# Nanobody mutations at a filamin interface

The target was filamin from Pancrustacea, possibly a single domain of the protein.

Target sequence: MKVYDVTAIKVKNVNNGTVGKPVVFLVETSQAGPGNLEVTVNGGRVPTSAQAQGQHTYAISFTPREAQNHTVELRFNGQDVPGSPFTCKHPFEC

Starting nanobody, numbered sequentially along the chain: EVQLVESGGGLVQAGGSLGLSCSASGLTGEILLDGWYRQAPGKQREFVARIDSDGDTNYADTVKGRFTISRDNAKNTVYLQMNSLKPEDTAVYYCSSFDIDAEDYWGQGTLVTVSS

Predicted structure:
């Protein structure tokens, strides 16, 4: 019934952040069909925020509290998005 | 206090052009994304255009080729050039900014009326 394509999800890092300042990604879902985007950072230990930024665009953010690697998992309908999981390294580079 | 103020709205004939601007004041950090949205009577607010800090742009399919978003970083001002206007472009236009602290800001809106 539902047709979707997780490989059509596009991800762009728009801010690398630092301890105390948000890391921000844009996630474009317009070509992926219907579904739910799920984001976790460090297995859910780091809170995340998602804000709509237009049609099928979400700004995903989290704020590192320690100078350590942060592993970001992006899933659409339970499937890993291309490039996920990925690591924001210390100092922060995604 | 961060404030976004739109200007440039008005009445214009179909096929005409109109430029909107959005001036930001009170900014405490870098803006990551700027956008324009519109809301016509009886409809939900819809996305029009977005520009990020790298200058990458994205447009709704209904405005591609007719509208252009741009930004003047020195003035903290975002522009929307609207060409080849149609009656269906009639709406209240809102600017929006998303900053480095992941905060959203919205303007009060400016009315654009396109008559045939």
């Amino acid at each position: 019934m539902k047709v979707y394509d997780v490989t059509a999800i596009k991800v762009k890092n728009v801010n690398n952040g630092t301890v105390g300042k948000p890391v921000v990604f844009l996630v474009e879902t317009s070509q992926a069909g219907p579904g739910n985007l799920e984001v976790t950072v460090n297995g859910g230990r780091v809170p995340t925020s998602a804000q709509a930024q237009g049609q099928h665009t979400y700004a995903i953010s989290f704020t590192p509290r320690e100078a350590q690697n942060h592993t970001v998992e992006l899933r659409f309908n339970g499937q890993d998005v291309p490039g996920s999981p990925f690591t924001c390294k210390h100092p922060f580079e995604c | 206090e961060v404030q976004l103020v739109e200007s440039g709205g008005g009445l214009v004939q179909a096929g005409g052009s109109l430029g909107l601007s959005c001036s930001a004041s009170g900014l405490t950090g870098e803006i990551l994304l700027d956008g324009w949205y519109r809301q016509a009577p009886g409809k939900q607010r819809e996305f029009v255009a977005r520009i990020d800090s790298d200058g990458d742009t994205n447009y709704a399919d209904t405005v591609k080729g007719r509208f252009t978003i741009s930004r003047d970083n020195a003035k903290n001002t975002v522009y929307l050039q609207m060409n080849s206007l149609k009656p269906e472009d009639t709406a209240v236009y809102y600017c929006s900014s998303f900053d480095i602290d992941a905060e959203d800001y919205w303007g009060q809106g400016t009315l654009v009326t396109v008559s045939s």

All structures and outcomes described here were computed, and none was measured in an assay.

## The CDR1 and CDR3 loops

The first candidate carried methionine in place of Leu33 and threonine in place of Ile100. Leu33 had rested against target Leu26 and Gln53, and Ile100 against target Asn15. Applied to the starting nanobody, the pair was predicted to favor binding, and both mutations entered the parent sequence. Each new residue kept its predecessor's partners, so the contacts neither explained the gain nor showed which mutation supplied it.

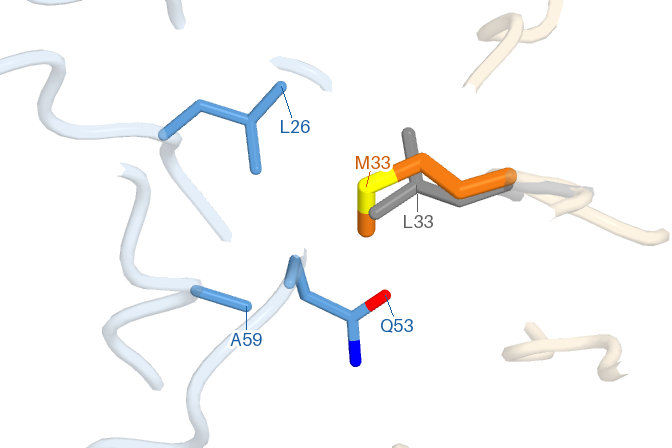
Methionine in place of Leu33 near target Leu26, Gln53 and Ala59, with the old side chain gray, the new one orange and target residues blue. Only one of the repeated predictions is pictured each time, with dashes for its possible hydrogen bonds; the description keeps to bonds found in a majority of the models.

Phenylalanine in place of Leu32 was combined with threonine in place of Asp101. Leu32 had lain against target Val14, Asn15 and Val24, while Asp101 formed a salt bridge with target Lys21. The predicted verdict was a large loss. No reliable binding arrangement emerged, and the two mutations could not be judged separately.

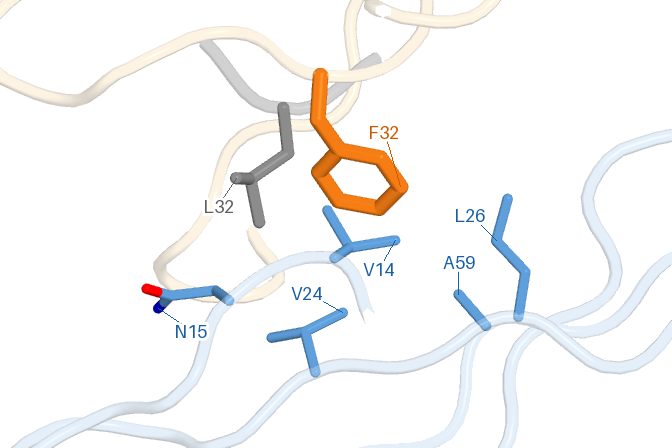
Phenylalanine in place of Leu32, with target Val14, Asn15, Val24 and Leu26.

Another candidate had serine in place of Gly29, which made no consistent target contact, and asparagine in place of Asp101, the partner of target Lys21. The prediction placed it about level with the parent sequence, which was retained. Ser29 also lacked consistent contacts, and Asn101 only grazed target Lys21 and Pro22, suggesting that the salt bridge was dispensable.

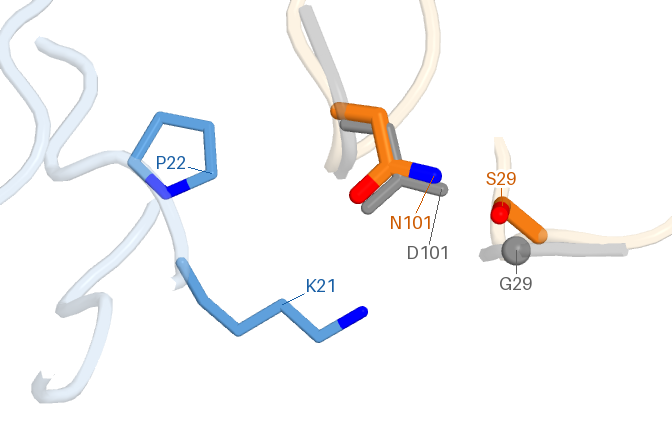
Asparagine in place of Asp101 and serine in place of Gly29, with target Lys21 and Pro22.

## Around target Gln51, Gln53 and Val24

Asparagine was introduced in place of Asp104, a CDR3 residue hydrogen-bonded to target Gln53. The mutation seemed to help predicted binding and was carried forward. Asn104 bonded to both Gln51 and Gln53 of the target. An amide can donate as well as accept hydrogen bonds, which probably suited these glutamines better than a carboxylate did.

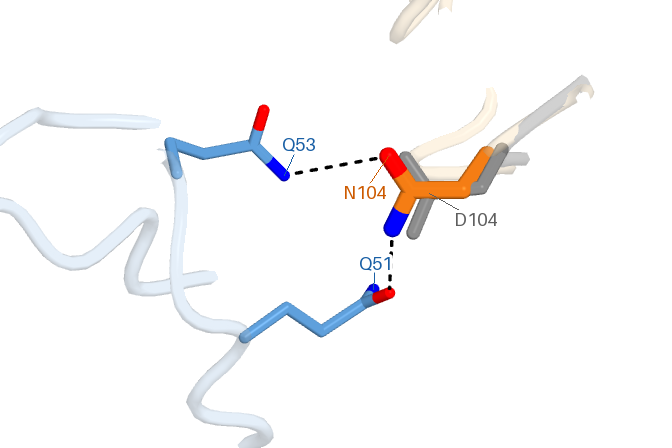
Asparagine in place of Asp104, with target Gln51 and Gln53.

Histidine in place of Leu32 changed the side chain facing target Val14, Asn15 and Val24. Applied to the parent sequence, it strongly disfavored predicted binding. The complex could not be modelled with confidence; a rigid, polar ring was presumably a poor partner for the two valines.

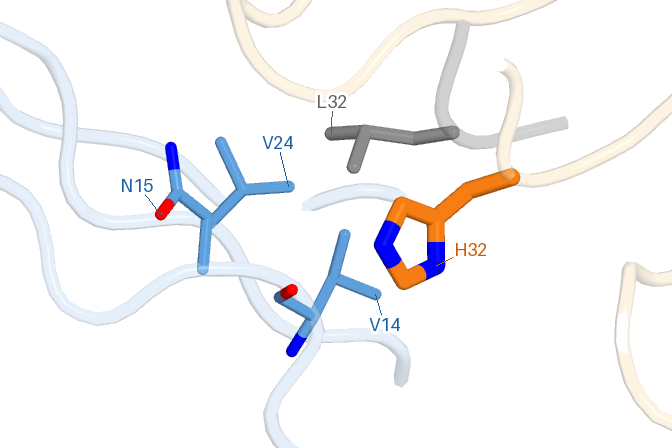
Histidine in place of Leu32, with target Val14, Asn15 and Val24.

Histidine in place of Leu32, at the same valine patch, was then paired with methionine in place of Phe98, whose ring had covered target Val24, Gln53 and Ala59. The computed result was a large loss, again without a dependable structure. Since His32 alone had done the same, the candidate revealed little about Met98.

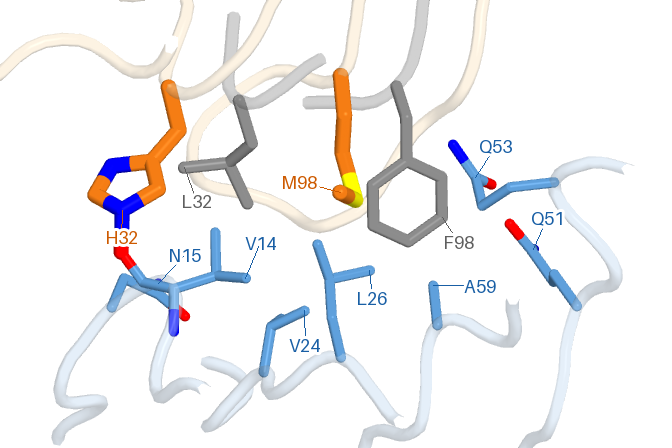
Methionine in place of Phe98 and histidine in place of Leu32, with target residues including Val14, Val24, Gln53 and Ala59.

One candidate carried valine in place of Ala102, a CDR3 residue that touched target Pro22 and hydrogen-bonded through its backbone to target Gln51. Predicted binding stayed near that of the parent sequence, and the mutation was not kept. Val102 still met Pro22 but lost the hydrogen bond. Binder Arg50, Phe98 and Asp101 also lost contacts with target Gln53, Val24 and Lys21, respectively. The contacts did not show why this cost so little.

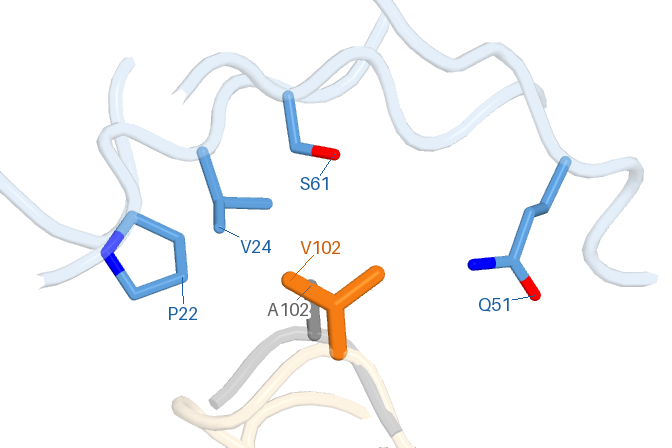
Valine in place of Ala102, with target Pro22, Val24, Gln51 and Ser61.

Proline in place of Leu32 and glycine in place of Ala102 altered the residues facing the target's valine patch and its Pro22 and Gln51, respectively. Together they appeared to hurt predicted binding severely, leaving no trustworthy placement on the target. Proline restricts a backbone and glycine loosens it, so either could have disturbed its loop.

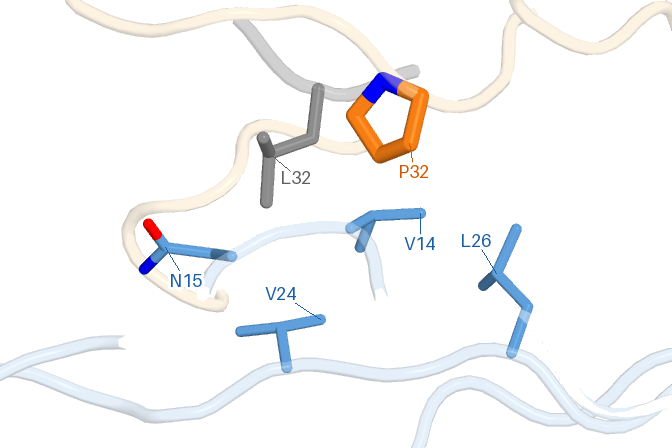
Proline in place of Leu32, with target Val14, Asn15, Val24 and Leu26.

Glutamine in place of Asp101 was tested with lysine in place of Asn104. The old residues had supplied the salt bridge to target Lys21 and the hydrogen bonds to target Gln51 and Gln53. The combination was predicted to disfavor binding. Gln101 only brushed target Lys21 and Pro22, Lys104 bonded instead to the backbone of target Ala52, and binder Phe98 left target Val24. Because an amide had been tolerated at position 101, the lost glutamine bonds were the likelier cause, although this was not isolated.

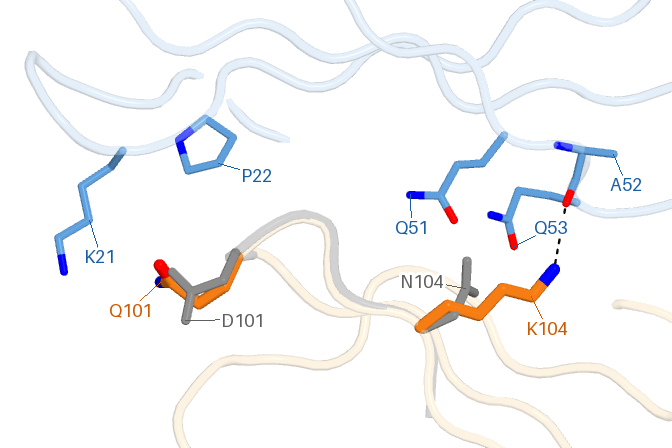
Lysine in place of Asn104 and glutamine in place of Asp101, with target Lys21, Pro22, Gln51, Ala52 and Gln53.

## Near target Lys12, Lys21 and Glu28

In CDR2, glutamate was put in place of Asp52, which formed a salt bridge with target Lys12. The predicted verdict was a gain, and Glu52 joined the parent sequence. It preserved the bridge and additionally lay against target Leu26. The extra methylene probably provided enough reach and packing to outweigh a close approach to the like-charged target Glu28 and the loss of binder Arg50's packing against target Gln53.

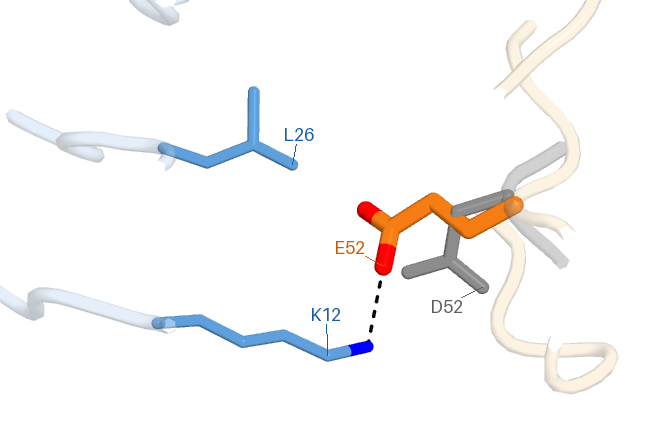
Glutamate in place of Asp52, with target Lys12 and Leu26.

Lysine in place of Ala102 lengthened the residue that met target Pro22 and Gln51. The calculation put this candidate far below the parent sequence. Lys102 kept both contacts and reached target Ser61, binder Tyr37 gained contacts with target Gln53, and binder Asp101 lost its bridge to target Lys21. That bridge had also vanished harmlessly with Val102, so the contacts left the drop unexplained. An added positive charge in the neighborhood of Lys21 was one possibility.

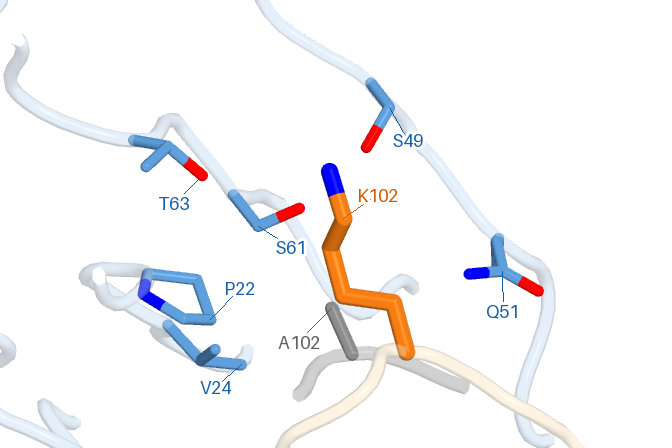
Lysine in place of Ala102, with target residues including Pro22, Gln51 and Ser61.

Tyrosine in place of Arg50 was combined with methionine in place of Asp101, the partner of target Lys21. Arg50 had formed a salt bridge with target Glu28 and hydrogen bonds to target Thr57 and the Gln53 backbone. The pair seemed to improve predicted binding, and both mutations were adopted. Tyr50 lay across target Gln53, Gly54 and Thr57, retaining a hydrogen bond to Thr57, and binder Tyr37 gained packing against Gly54. Met101 took over the contact with target Pro22 from binder Ala102. Closer packing plausibly outweighed the lost salt bridges, but neither mutation could be credited individually.

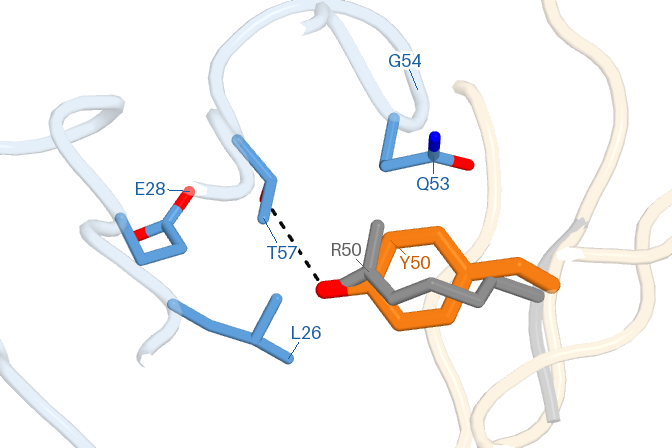
Tyrosine in place of Arg50, with target Leu26, Glu28, Gln53, Gly54 and Thr57.

## The nonpolar surface around target Val24

Isoleucine in place of Leu32 rearranged the branching of the side chain against target Val14, Asn15 and Val24. It was approximately neutral for predicted binding, and leucine was retained. Ile32 gave up Asn15 but held both valines, suggesting that aliphatic packing of about this size was what mattered.

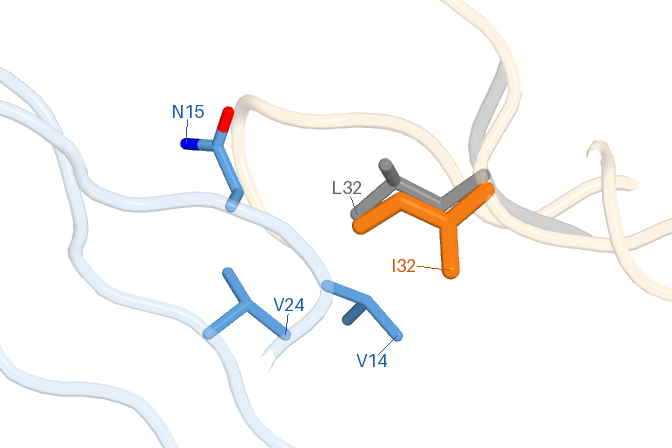
Isoleucine in place of Leu32, with target Val14, Asn15 and Val24.

Lysine in place of Leu32 was examined against the same three target residues. The computed verdict was a large loss, with no credible bound structure. Burying a charge against the valines would probably have been costly.

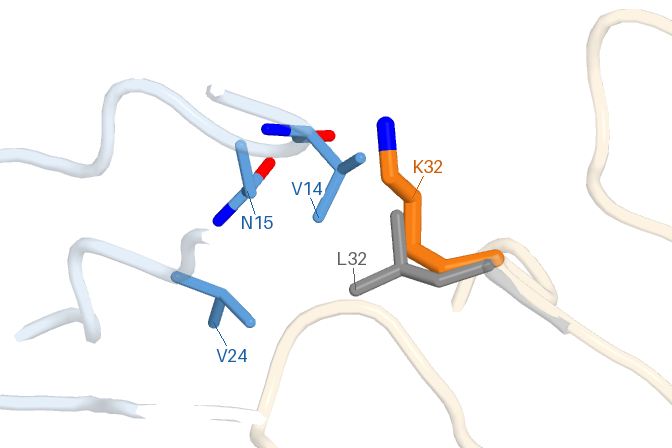
Lysine in place of Leu32, laid onto the earlier design's pose, with target Val14, Asn15 and Val24.

Histidine in place of Phe98 exchanged the CDR3 ring that covered target Val24, Gln53 and Ala59. The prediction ranked it far beneath the parent sequence and yielded no reliable complex. The smaller, more polar ring was presumably unable to replace phenylalanine on this largely nonpolar surface.

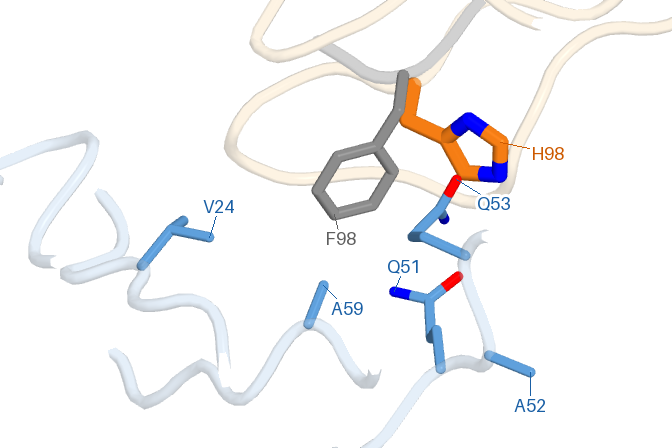
Histidine in place of Phe98, laid onto the earlier design's pose, with target residues including Val24, Gln53 and Ala59.

## The target segment from Lys12 to Asn15

Phenylalanine in place of Leu32, at the valine patch, was paired with alanine in place of Asp54, a CDR2 partner of target Lys12. The combination appeared very harmful to predicted binding. Phe32 met target Val14 and Leu26 but left Asn15 and Val24, while Ala54 made no lasting contact. Binder Tyr37 moved from target Gly54 to the Gln53 backbone, Glu52 left target Leu26, and Thr100 gained contacts with target Val14 and Asn15. Both altered packing and the missing salt bridge could have contributed.

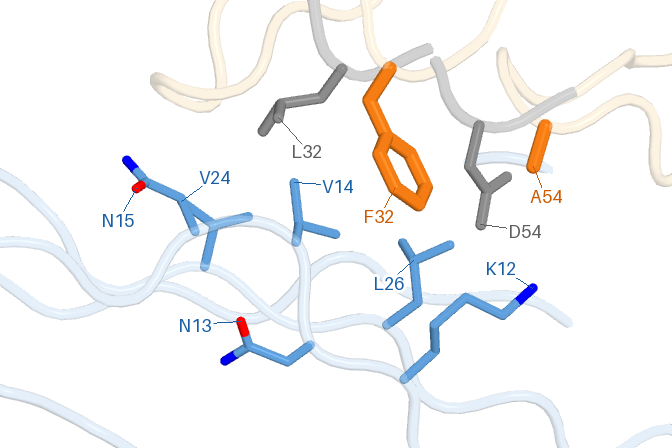
Phenylalanine in place of Leu32 and alanine in place of Asp54, with target Lys12, Val14, Asn15, Val24 and Leu26.

Aspartate in place of Glu52 accompanied glycine in place of Asn58. Glu52 had contacted target Lys12 and Leu26, whereas Asn58 only skimmed target Glu28 and Thr57. Applied to the parent sequence, the pair strongly disfavored predicted binding. Asp52 kept the salt bridge but not Leu26, and Gly58 had no stable partner. Binder Tyr37 and Tyr50 lost target Gly54 and Gln53, respectively, although Ala102 regained target Pro22. The result agreed with the earlier preference for glutamate, but glycine might also have loosened CDR2.

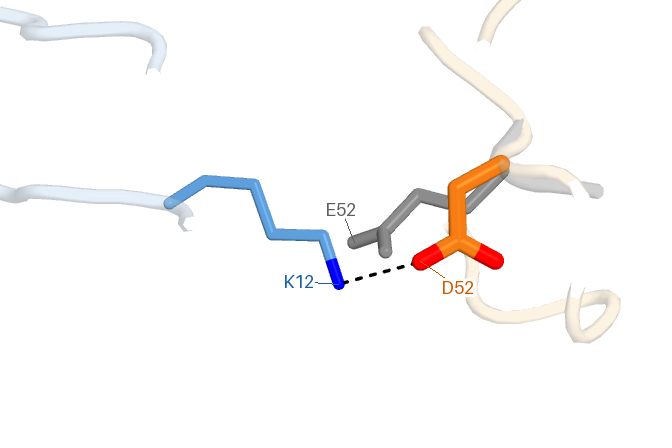
Aspartate in place of Glu52 beside target Lys12, with the old binder laid onto the new pose.

Phenylalanine in place of Leu32 was also tested alone, at the site facing target Val14, Asn15 and Val24. The predicted verdict was a loss. Phe32 instead contacted target Lys12, Val14 and Leu26, and binder Tyr37 and Glu52 lost their packing against target Gly54 and Leu26. Binder Thr100 shifted from target Asn15 to Val14, while Met101 and Ala102 gained target Lys21 and Val24. The ring was probably too bulky to sit as leucine had. The larger loss when Ala54 accompanied it implied that binder Asp54 was useful.

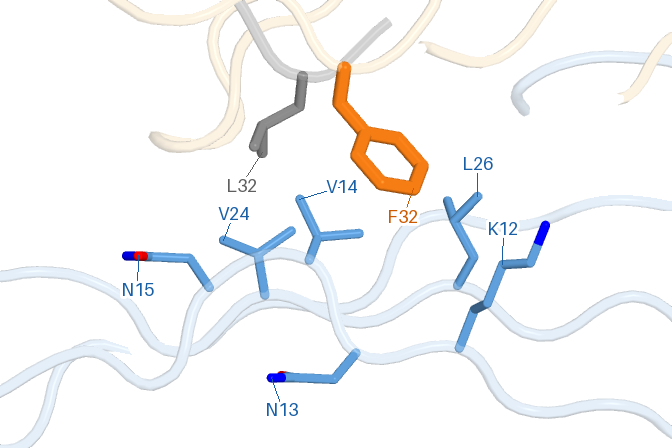
Phenylalanine in place of Leu32, with target Lys12, Val14, Asn15, Val24 and Leu26.

## The interface as a whole

The best design combined Met33, Tyr50, Glu52, Thr100, Met101 and Asn104. Its predicted binding was far better than that of the starting nanobody, and its interface was modelled with confidence.

Final sequence: EVQLVESGGGLVQAGGSLGLSCSASGLTGEILMDGWYRQAPGKQREFVAYIESDGDTNYADTVKGRFTISRDNAKNTVYLQMNSLKPEDTAVYYCSSFDTMAENYWGQGTLVTVSS

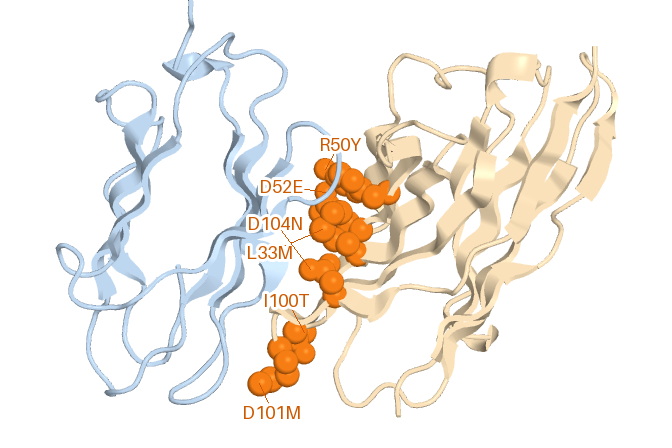
The final complex, with the target pale blue, the binder pale orange and side chains that differ from the start as orange spheres.

The predictions favored nonpolar coverage of target Val14, Val24 and Ala59, provided by leucine or isoleucine at binder position 32 and phenylalanine at 98. At target Lys12 they favored an acidic cluster of Glu52, which also reached target Leu26, with Asp54 and the unvaried Asp56. Target Gln51 and Gln53 were best matched by a neutral amide at binder position 104.

Tyr50 with Met101, and Met33 with Thr100, were favored as pairs. Tyr50 covered the target's Gln53 to Thr57 segment alongside framework Tyr37 and Phe47, and Met101 met target Pro22. Met33 lay against target Leu26 and Gln53, and Thr100 against target Asn15. Salt bridges to target Lys21 and Glu28 appeared expendable.

The predictions argued against histidine, lysine or phenylalanine at binder position 32, histidine at 98, and lysine at 102, where alanine or valine sufficed. Proline at 32, alanine at 54, glycine at 58 or 102 and lysine at 104 were also suspect, although each was seen only alongside another mutation.